The surface that the nanobody covers on its target, a DUF4783 domain-containing protein, is formed mostly by β-strands, with a small contribution from a loop. Aromatic and aliphatic side chains lie there alongside lysine, arginine and glutamate, offering both nonpolar patches and charges of either sign. Every structure and every verdict on binding given here comes from computation, not experiment.

The target sequence is: MVRSLFLLIISLSSLYSPNAYQADIIDDLSSYFRSGNAKEVAKNFASTIELIIVDEEDVYSKAQGEQILKDFFTKHPPVKASIFHKINTNPNYRFGVISLTTSKENFRVSVTMKKFNNNFQITELRIEAAKD

The starting nanobody is: QVQLQESGGGLVQPGGSLRLSCAASGFTFRRHIMSWVRQAPGEGREWVSSIMPDPEFKYYADSVKGRFTIARDNVKNTLYLLMDSLKSDDTAVYYCARNGLYPGEYLSWGQGTQVTVSS

Structure prediction before any mutation:
Amino acid sequence: MVRSLFLLIISLSSLYSPNAYQADIIDDLSSYFRSGNAKEVAKNFASTIELIIVDEEDVYSKAQGEQILKDFFTKHPPVKASIFHKINTNPNYRFGVISLTTSKENFRVSVTMKKFNNNFQITELRIEAAKD
Amino acid sequence: QVQLQESGGGLVQPGGSLRLSCAASGFTFRRHIMSWVRQAPGEGREWVSSIMPDPEFKYYADSVKGRFTIARDNVKNTLYLLMDSLKSDDTAVYYCARNGLYPGEYLSWGQGTQVTVSS
């Protein structure tokens, strides 16, 4: 086991700042994933989005991405979602990893957001099967 | 087949500089978080730095902040570490690592390149 892996996890946790309680877009997205609300997630998509869902990768329009996400939630109805990691130390960037539990299998969801005209938009969304 | 090949290590005096490179192949380089991790003699591996798929977002261990710069070229599939103001404590084998979804998850490792800082 790599000692650096343990230290890196601790170091990345220190980038997460719990001192400032404010509405956080990553927290909102976690809630939308928990409810399987593809429409609300997709409202946050950039006009083009890179979407990687279980080995299938391409660049999509916002509307195409919404439909793909709807199909995912239909096939994998969510039961629980929680934030596993968050990075918010740059005012123009958000990154989060959401643990998504469904009835048959679990997923890890990474969300990359950049700020455009004072609004955070998702530029990349990745969903992978979780091991365990 | 995933390959990570480090280069640029060597012997340097305290206060000197080195630039490490890591050539990557066999995976979609631009999609992965990449890291440098070092191992000093008789020690475990120590995280040095990570860079997100977007090269603007970089993170450093406290021991190297202000002295080291991580960078990536997503066209050439190459990871870099510019090391300035080197100290004897920086002596280690430096590994290029491919991360999974977050910087604490290591999927692949290079063979390492030796950096030796001595007078």

Residues are numbered sequentially along each chain, without an antibody numbering scheme. In the starting model, the binder's CDR1 pairs R30 and R31 with target E50 and E57. Its CDR2 meets target I87, N90, Y93, F95 and K114, while its CDR3 reaches target F84, H85, R108, R126 and E128. The framework and part of CDR3 also touch the target's N-terminal segment. Each design below makes its replacements in the working design, the best nanobody up to that point.

The first design combines P53→R in CDR2 with L101→W in CDR3, and it comes out ahead in the prediction. Proline has no lasting partner, whereas arginine forms a salt bridge with target E124, despite lying near the positive target R126. Tryptophan keeps leucine's contacts with target R108, R126 and E128 and extends to V97 and S110, as suits a broad ring lying across strands. The binder also shifts on the target. Either replacement could supply the gain, and both enter the working design.

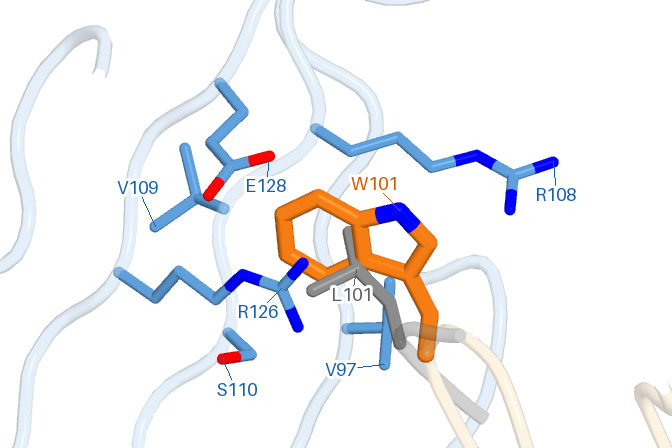
L101→W is shown with the old side chain in gray, the new one in orange, and target V97, R108, V109, S110, R126 and E128 in blue. Each close-up shows one of several predicted models, with close polar atoms joined by dashes; the text counts only contacts that most of the models share.

With R31→I in CDR1 and Y59→F in CDR2, predicted affinity is about the same. Isoleucine gives up the salt bridge to target E57, while phenylalanine rests against target I87 and Y93 just as tyrosine does. Neither the charge at binder position 31 nor the hydroxyl at 59 appears essential here. The working design is unchanged.

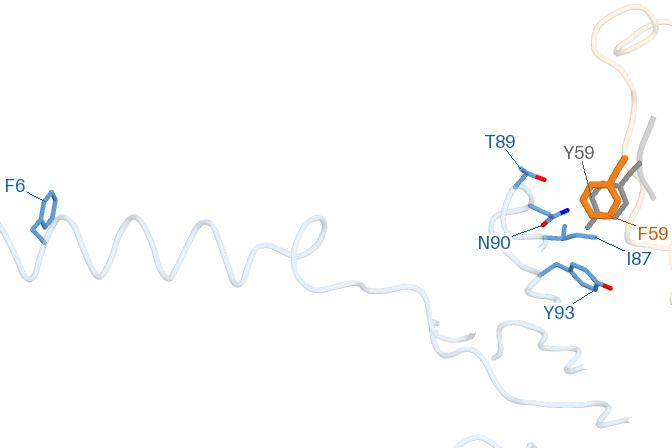
Y59→F is shown with target I87, T89, N90 and Y93.

A design carrying R31→Y, D54→Q and Y102→Q, one in each CDR, comes out far behind in the prediction. The original residues provide salt bridges to target E57 and K114 and an aromatic contact with target F84 and H85. The variant cannot be placed reliably on the target, so its contacts are unknown. Disturbing all three loops at once may remove too much support.

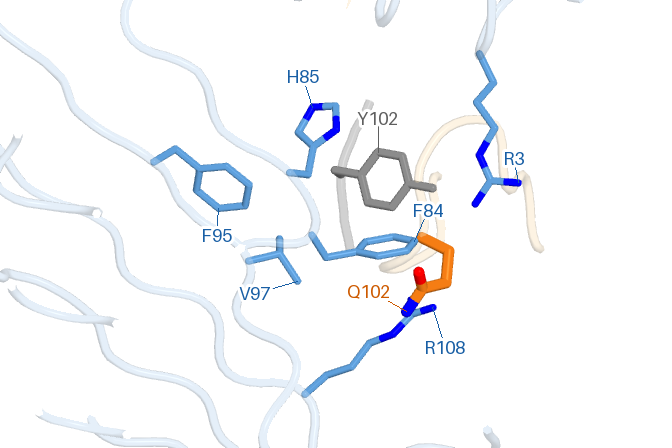
Y102→Q, laid onto the earlier design's pose, appears beside target F84, H85, F95 and V97.

Together, E56→D and F57→L in CDR2 and G104→R in CDR3 are predicted to stabilize the complex. The shorter aspartate retains the salt bridge to target K114 and adds a backbone hydrogen bond with target Y93. Leucine touches the same two residues as phenylalanine, Y93 and K114, and the new arginine finds no regular partner. As the binder repositions, its R53 gains a salt bridge to target E57 and its M52 leaves target I87 and Y93. A better-seated CDR2 is a plausible cause, though no replacement is isolated. All three are carried forward.

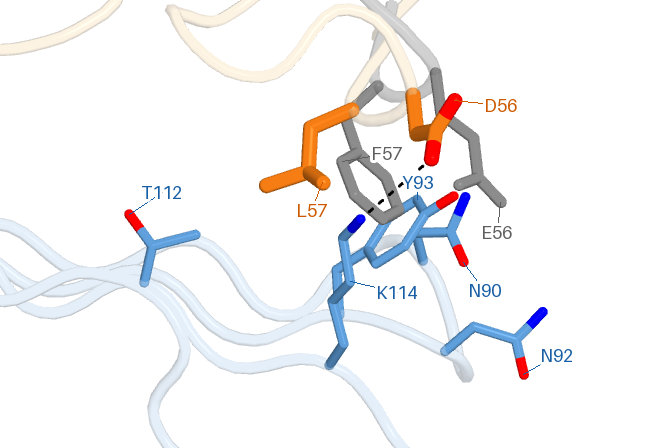
F57→L and E56→D are shown near target N90, Y93, T112 and K114.

When R31→L is paired with Y102→F, predicted affinity is lower. Leucine only grazes target E57, the arginine's salt-bridge partner, while phenylalanine stays against target F84 and H85. Because the earlier design with isoleucine at binder position 31 tolerates losing that bridge, the missing tyrosine hydroxyl is a reasonable suspect, but the contacts reveal no role for it.

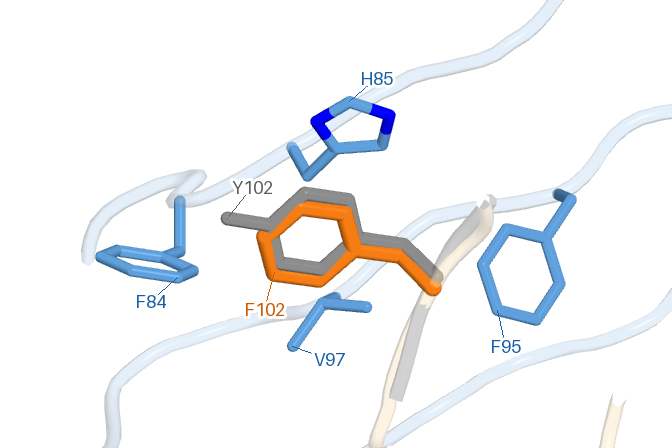
Y102→F is shown with target F84, H85, F95 and V97.

On its own, R30→I in CDR1 is predicted to be harmful. The arginine forms a salt bridge with target E57, and isoleucine makes no persistent contact in its place. The loss can be assigned to this position, and it suggests that the acidic part of the site is better served by a long, positive side chain than by a short, nonpolar one.

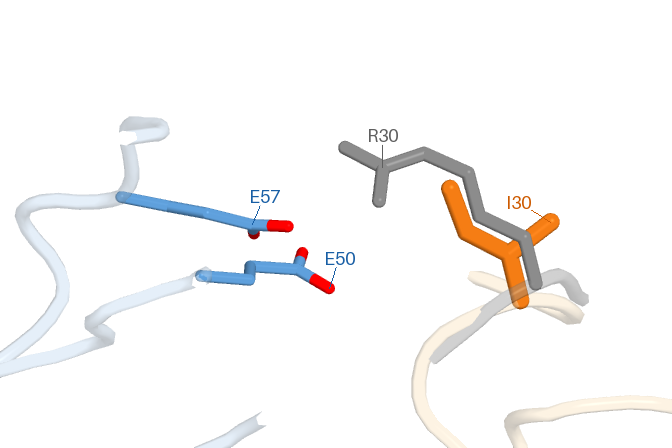
R30→I is shown with target E50 and E57.

The single replacement L57→I in CDR2 gives a higher predicted affinity. Both isomers lie against target Y93 and K114, so the contacts do not explain the difference. Isoleucine branches closer to the backbone, which may steady the loop or fit the tyrosine ring and the lysine's carbon chain more closely. The working design now carries I57.

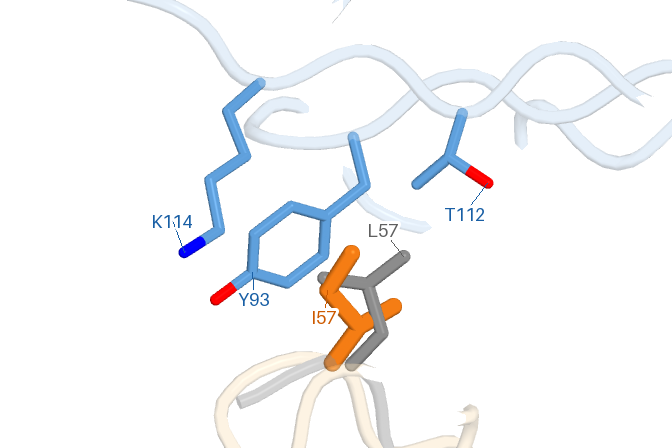
L57→I appears beside target Y93, T112 and K114.

Nearby in CDR2, Y59→N is predicted to destabilize the complex. Tyrosine covers target I87 and N90, whereas the smaller asparagine instead touches and hydrogen-bonds to target Y93. Binder D56 also loses its backbone hydrogen bond with that residue. The new polar interaction apparently does not repay these losses, and since phenylalanine is tolerated here in an earlier design, the ring is probably the useful feature.

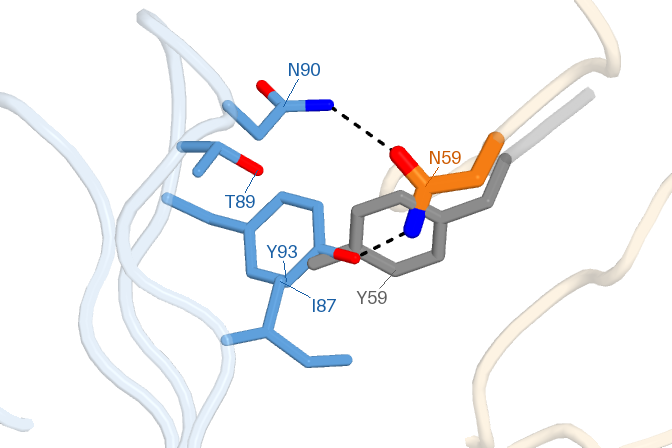
Y59→N is shown with target I87, T89, N90 and Y93.

The design with D54→N in CDR2 and Y102→F in CDR3 comes out behind in the prediction. Asparagine resembles aspartate in shape but has no charge, and the salt bridge to target K114 disappears. Its neighbours loosen too: binder D56 loses its bonds to target Y93 and K114, and binder I57 no longer leans on that lysine. Phenylalanine still meets target F84 and H85. The contacts point to position 54, although Y102→F may share the cost.

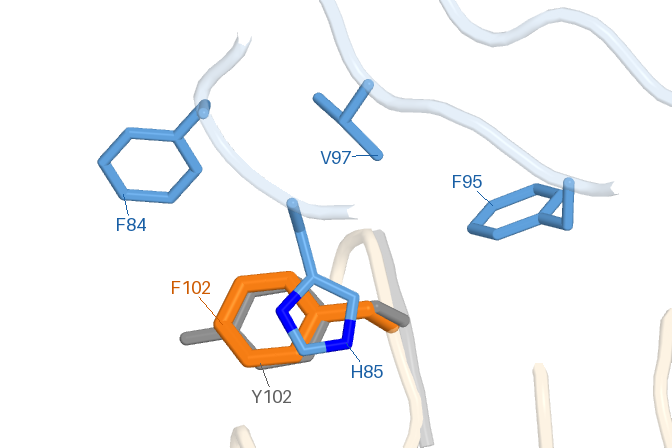
Y102→F appears among target F84, H85, F95 and V97.

Combining D54→N with I57→L makes predicted affinity much lower. Asparagine merely brushes target Y93, leucine lies against target N90 and Y93, and binder D56 again loses both of its bonds, so none of these positions holds target K114. A new salt bridge from binder R31 to target D55 does not compensate. Leucine alone already ranks below isoleucine, and the larger drop here suggests that neutralizing position 54 adds a penalty of its own.

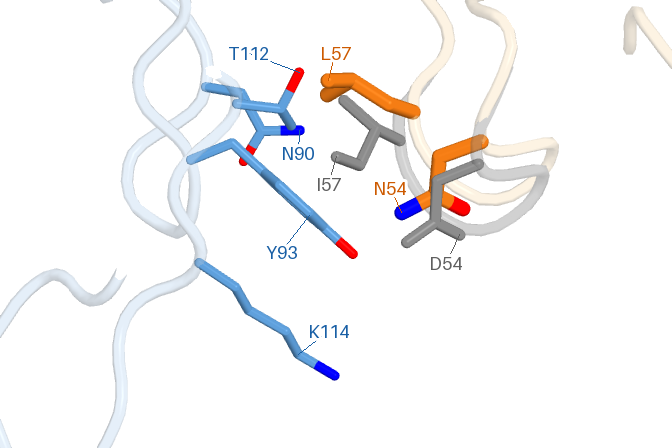
I57→L and D54→N are shown with target N90, Y93, T112 and K114.

The CDR2 replacement M52→F is predicted to be harmless, with no clear gain. Methionine and phenylalanine both sit against target F95, and the ring picks up no further partner. This spot seems to accept either a flexible or an aromatic nonpolar side chain. The working design keeps methionine.

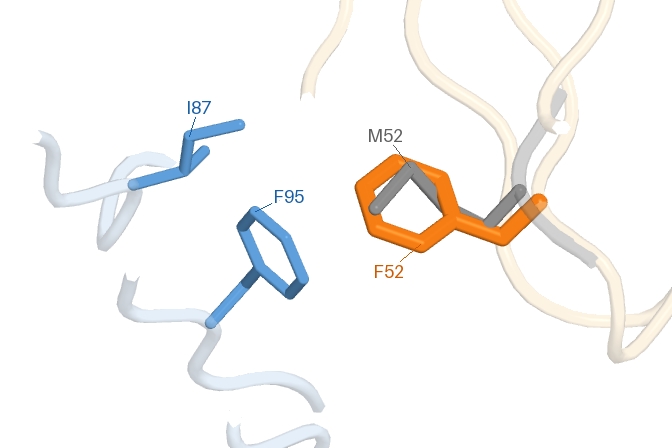
M52→F is shown beside target I87 and F95.

Made together in CDR2, D54→N, D56→E and I57→L are predicted to destabilize the complex greatly. Glutamate maintains a salt bridge to target K114 and a hydrogen bond to target Y93. However, asparagine loses the pairing with that lysine, and leucine settles toward target N90 and Y93. An acid at binder position 56 therefore seems insufficient when positions 54 and 57 both change in this way.

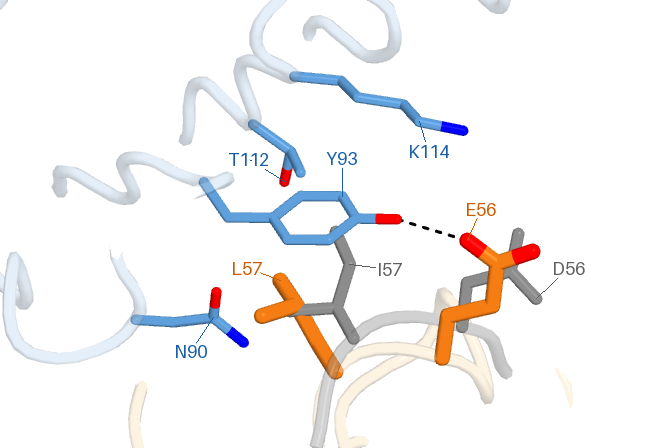
I57→L and D56→E appear with target N90, Y93, T112 and K114.

After I57→N alone, predicted affinity is essentially unchanged. Asparagine stays on target Y93 but leaves K114, and the loop's contacts rearrange. Binder D54 exchanges its salt bridge for close contact and a hydrogen bond with target Y93, binder D56 loses its backbone bond to that tyrosine, and binder K58 gains one with target N90. These gains and losses may cancel, which implies that the D54 salt bridge is dispensable when other contacts take over. The working design retains isoleucine.

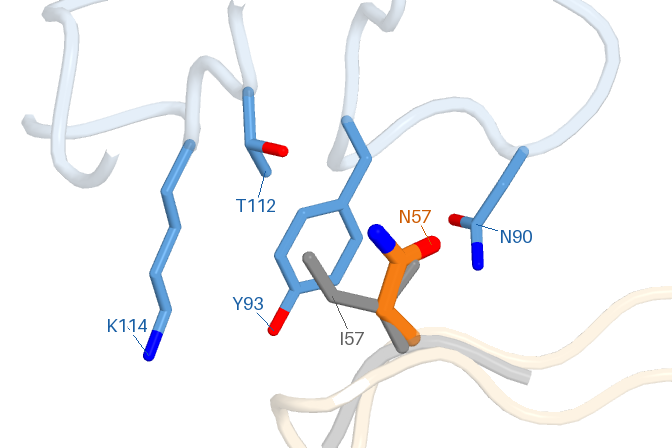
I57→N is shown with target N90, Y93, T112 and K114.

The set D54→N, I57→A and Y106→F is predicted to be very harmful. Alanine touches target Y93 but not K114, asparagine forms no salt bridge, and binder D56 loses its bonds to both of those target residues. The backbone bond from binder K58 to target N90 appears again, this time without offsetting the losses. Position 106 in CDR3 has no stable contact with either side chain, so the damage probably arises in CDR2.

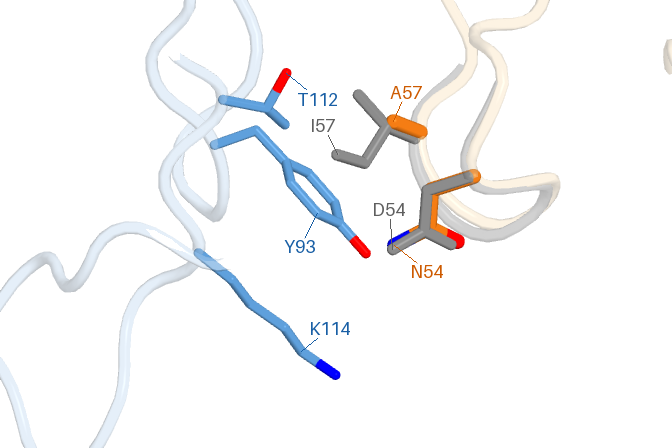
I57→A and D54→N are shown near target Y93, T112 and K114.

With R31→Q, D56→K and W101→Y, the design comes out far behind in the prediction. Glutamine turns the salt bridge with target E57 into a hydrogen bond. Lysine keeps the backbone bond to target Y93 but puts a positive charge beside target K114, where an acid is attracted. Tyrosine retains target R108 and E128 and hydrogen-bonds to the backbone of target A129 and K131, yet gives up V97, V109, S110 and R126. Both charge repulsion and reduced coverage of the strands are likely contributors.

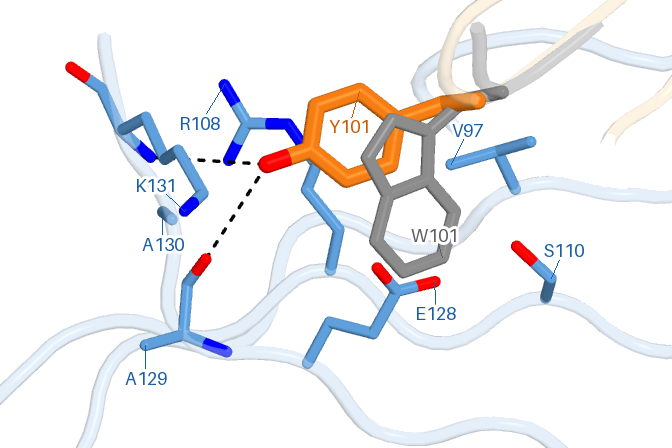
W101→Y is shown with target V97, R108, S110, E128, A129 and K131.

For R30→L, R53→K and Y102→M together, predicted affinity is much lower. In the working design these positions engage target E57, E124, and the F84 and H85 pair, respectively. The variant has no trustworthy placement from which to read new contacts. The result agrees with the earlier cost of removing binder R30, but the shares of the other replacements cannot be separated.

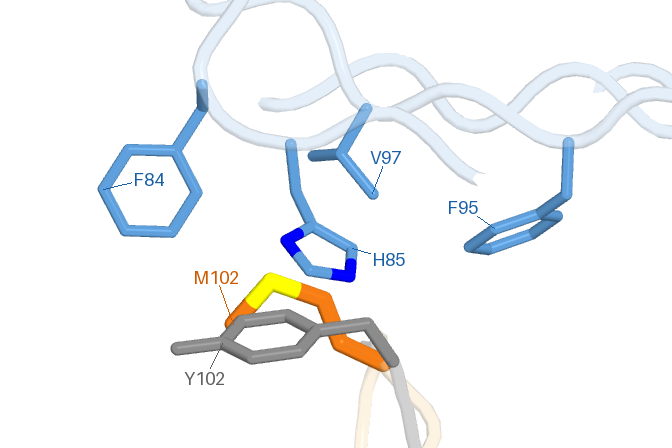
Y102→M is shown with target F84, H85, F95 and V97.

A design with M52→F, D56→E and R104→G comes out level in the prediction. Phenylalanine preserves the contact with target F95, glutamate reproduces the bonds to target Y93 and K114, and neither arginine nor glycine at binder position 104 engages the target consistently. Binder Y59 gains contact with target Y93. Barring effects that cancel, the length of the acid at 56 and the arginine at 104 seem to matter little. The working design stays as it is.

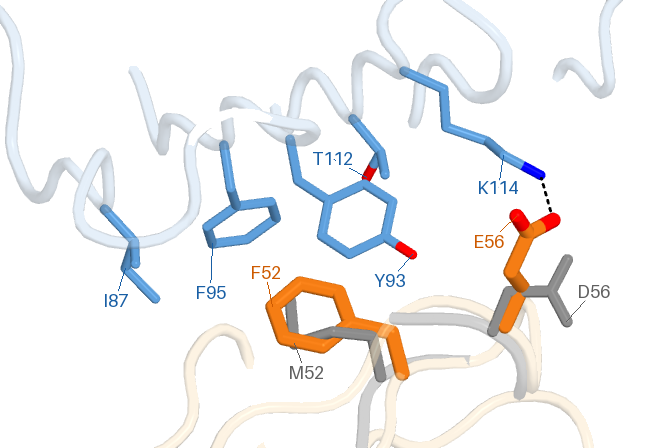
D56→E and M52→F appear with target I87, Y93, F95 and K114.

The best design overall is the one produced by L57→I. It differs from the start by P53→R, E56→D, F57→I, L101→W and G104→R, its predicted affinity is much higher, and its interface is modelled with confidence.

Its sequence is: QVQLQESGGGLVQPGGSLRLSCAASGFTFRRHIMSWVRQAPGEGREWVSSIMRDPDIKYYADSVKGRFTIARDNVKNTLYLLMDSLKSDDTAVYYCARNGWYPREYLSWGQGTQVTVSS

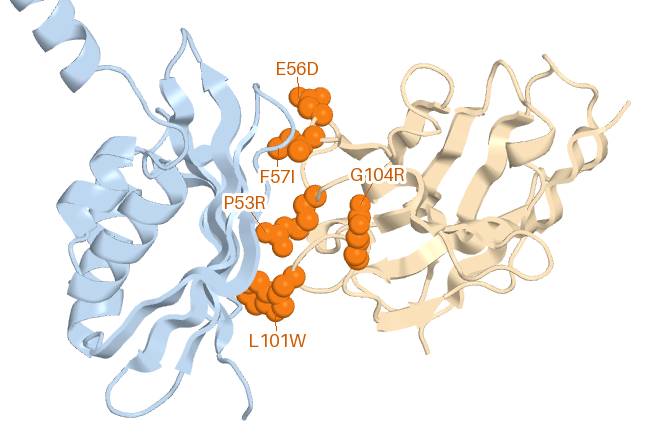
The whole final complex is shown with the target in pale blue, the binder in pale orange, and side chains that differ from the start as orange spheres.

The predictions favor a binder that lays large rings on the target's strands and matches the charges around them. In CDR3, this means tryptophan at 101, spread from target V97 and S110 to R126 and E128, and tyrosine at 102 against target F84 and H85, although neither position is varied alone. Binder P103 on target I87 and binder E105 paired with target R108 add untested support. On the acidic side, the predictions favor arginine at binder position 30 for target E57, and the best design uses another at 53 for target E124. The arginine at 31 appears less important.

Around target Y93 and K114, the favored CDR2 has aspartate at 54, either acid at 56, and isoleucine rather than leucine at 57, where asparagine is also tolerated. An aromatic ring at binder position 59 suits target I87, and methionine or phenylalanine at 52 suits target F95. The clearest things to avoid are trading binder R30 for a nonpolar residue and binder Y59 for a small polar one. Every design that neutralizes binder D54 or replaces binder Y102 also falls behind in the prediction, as does the one that brings a positive charge to target K114 while shrinking the binder's ring at 101.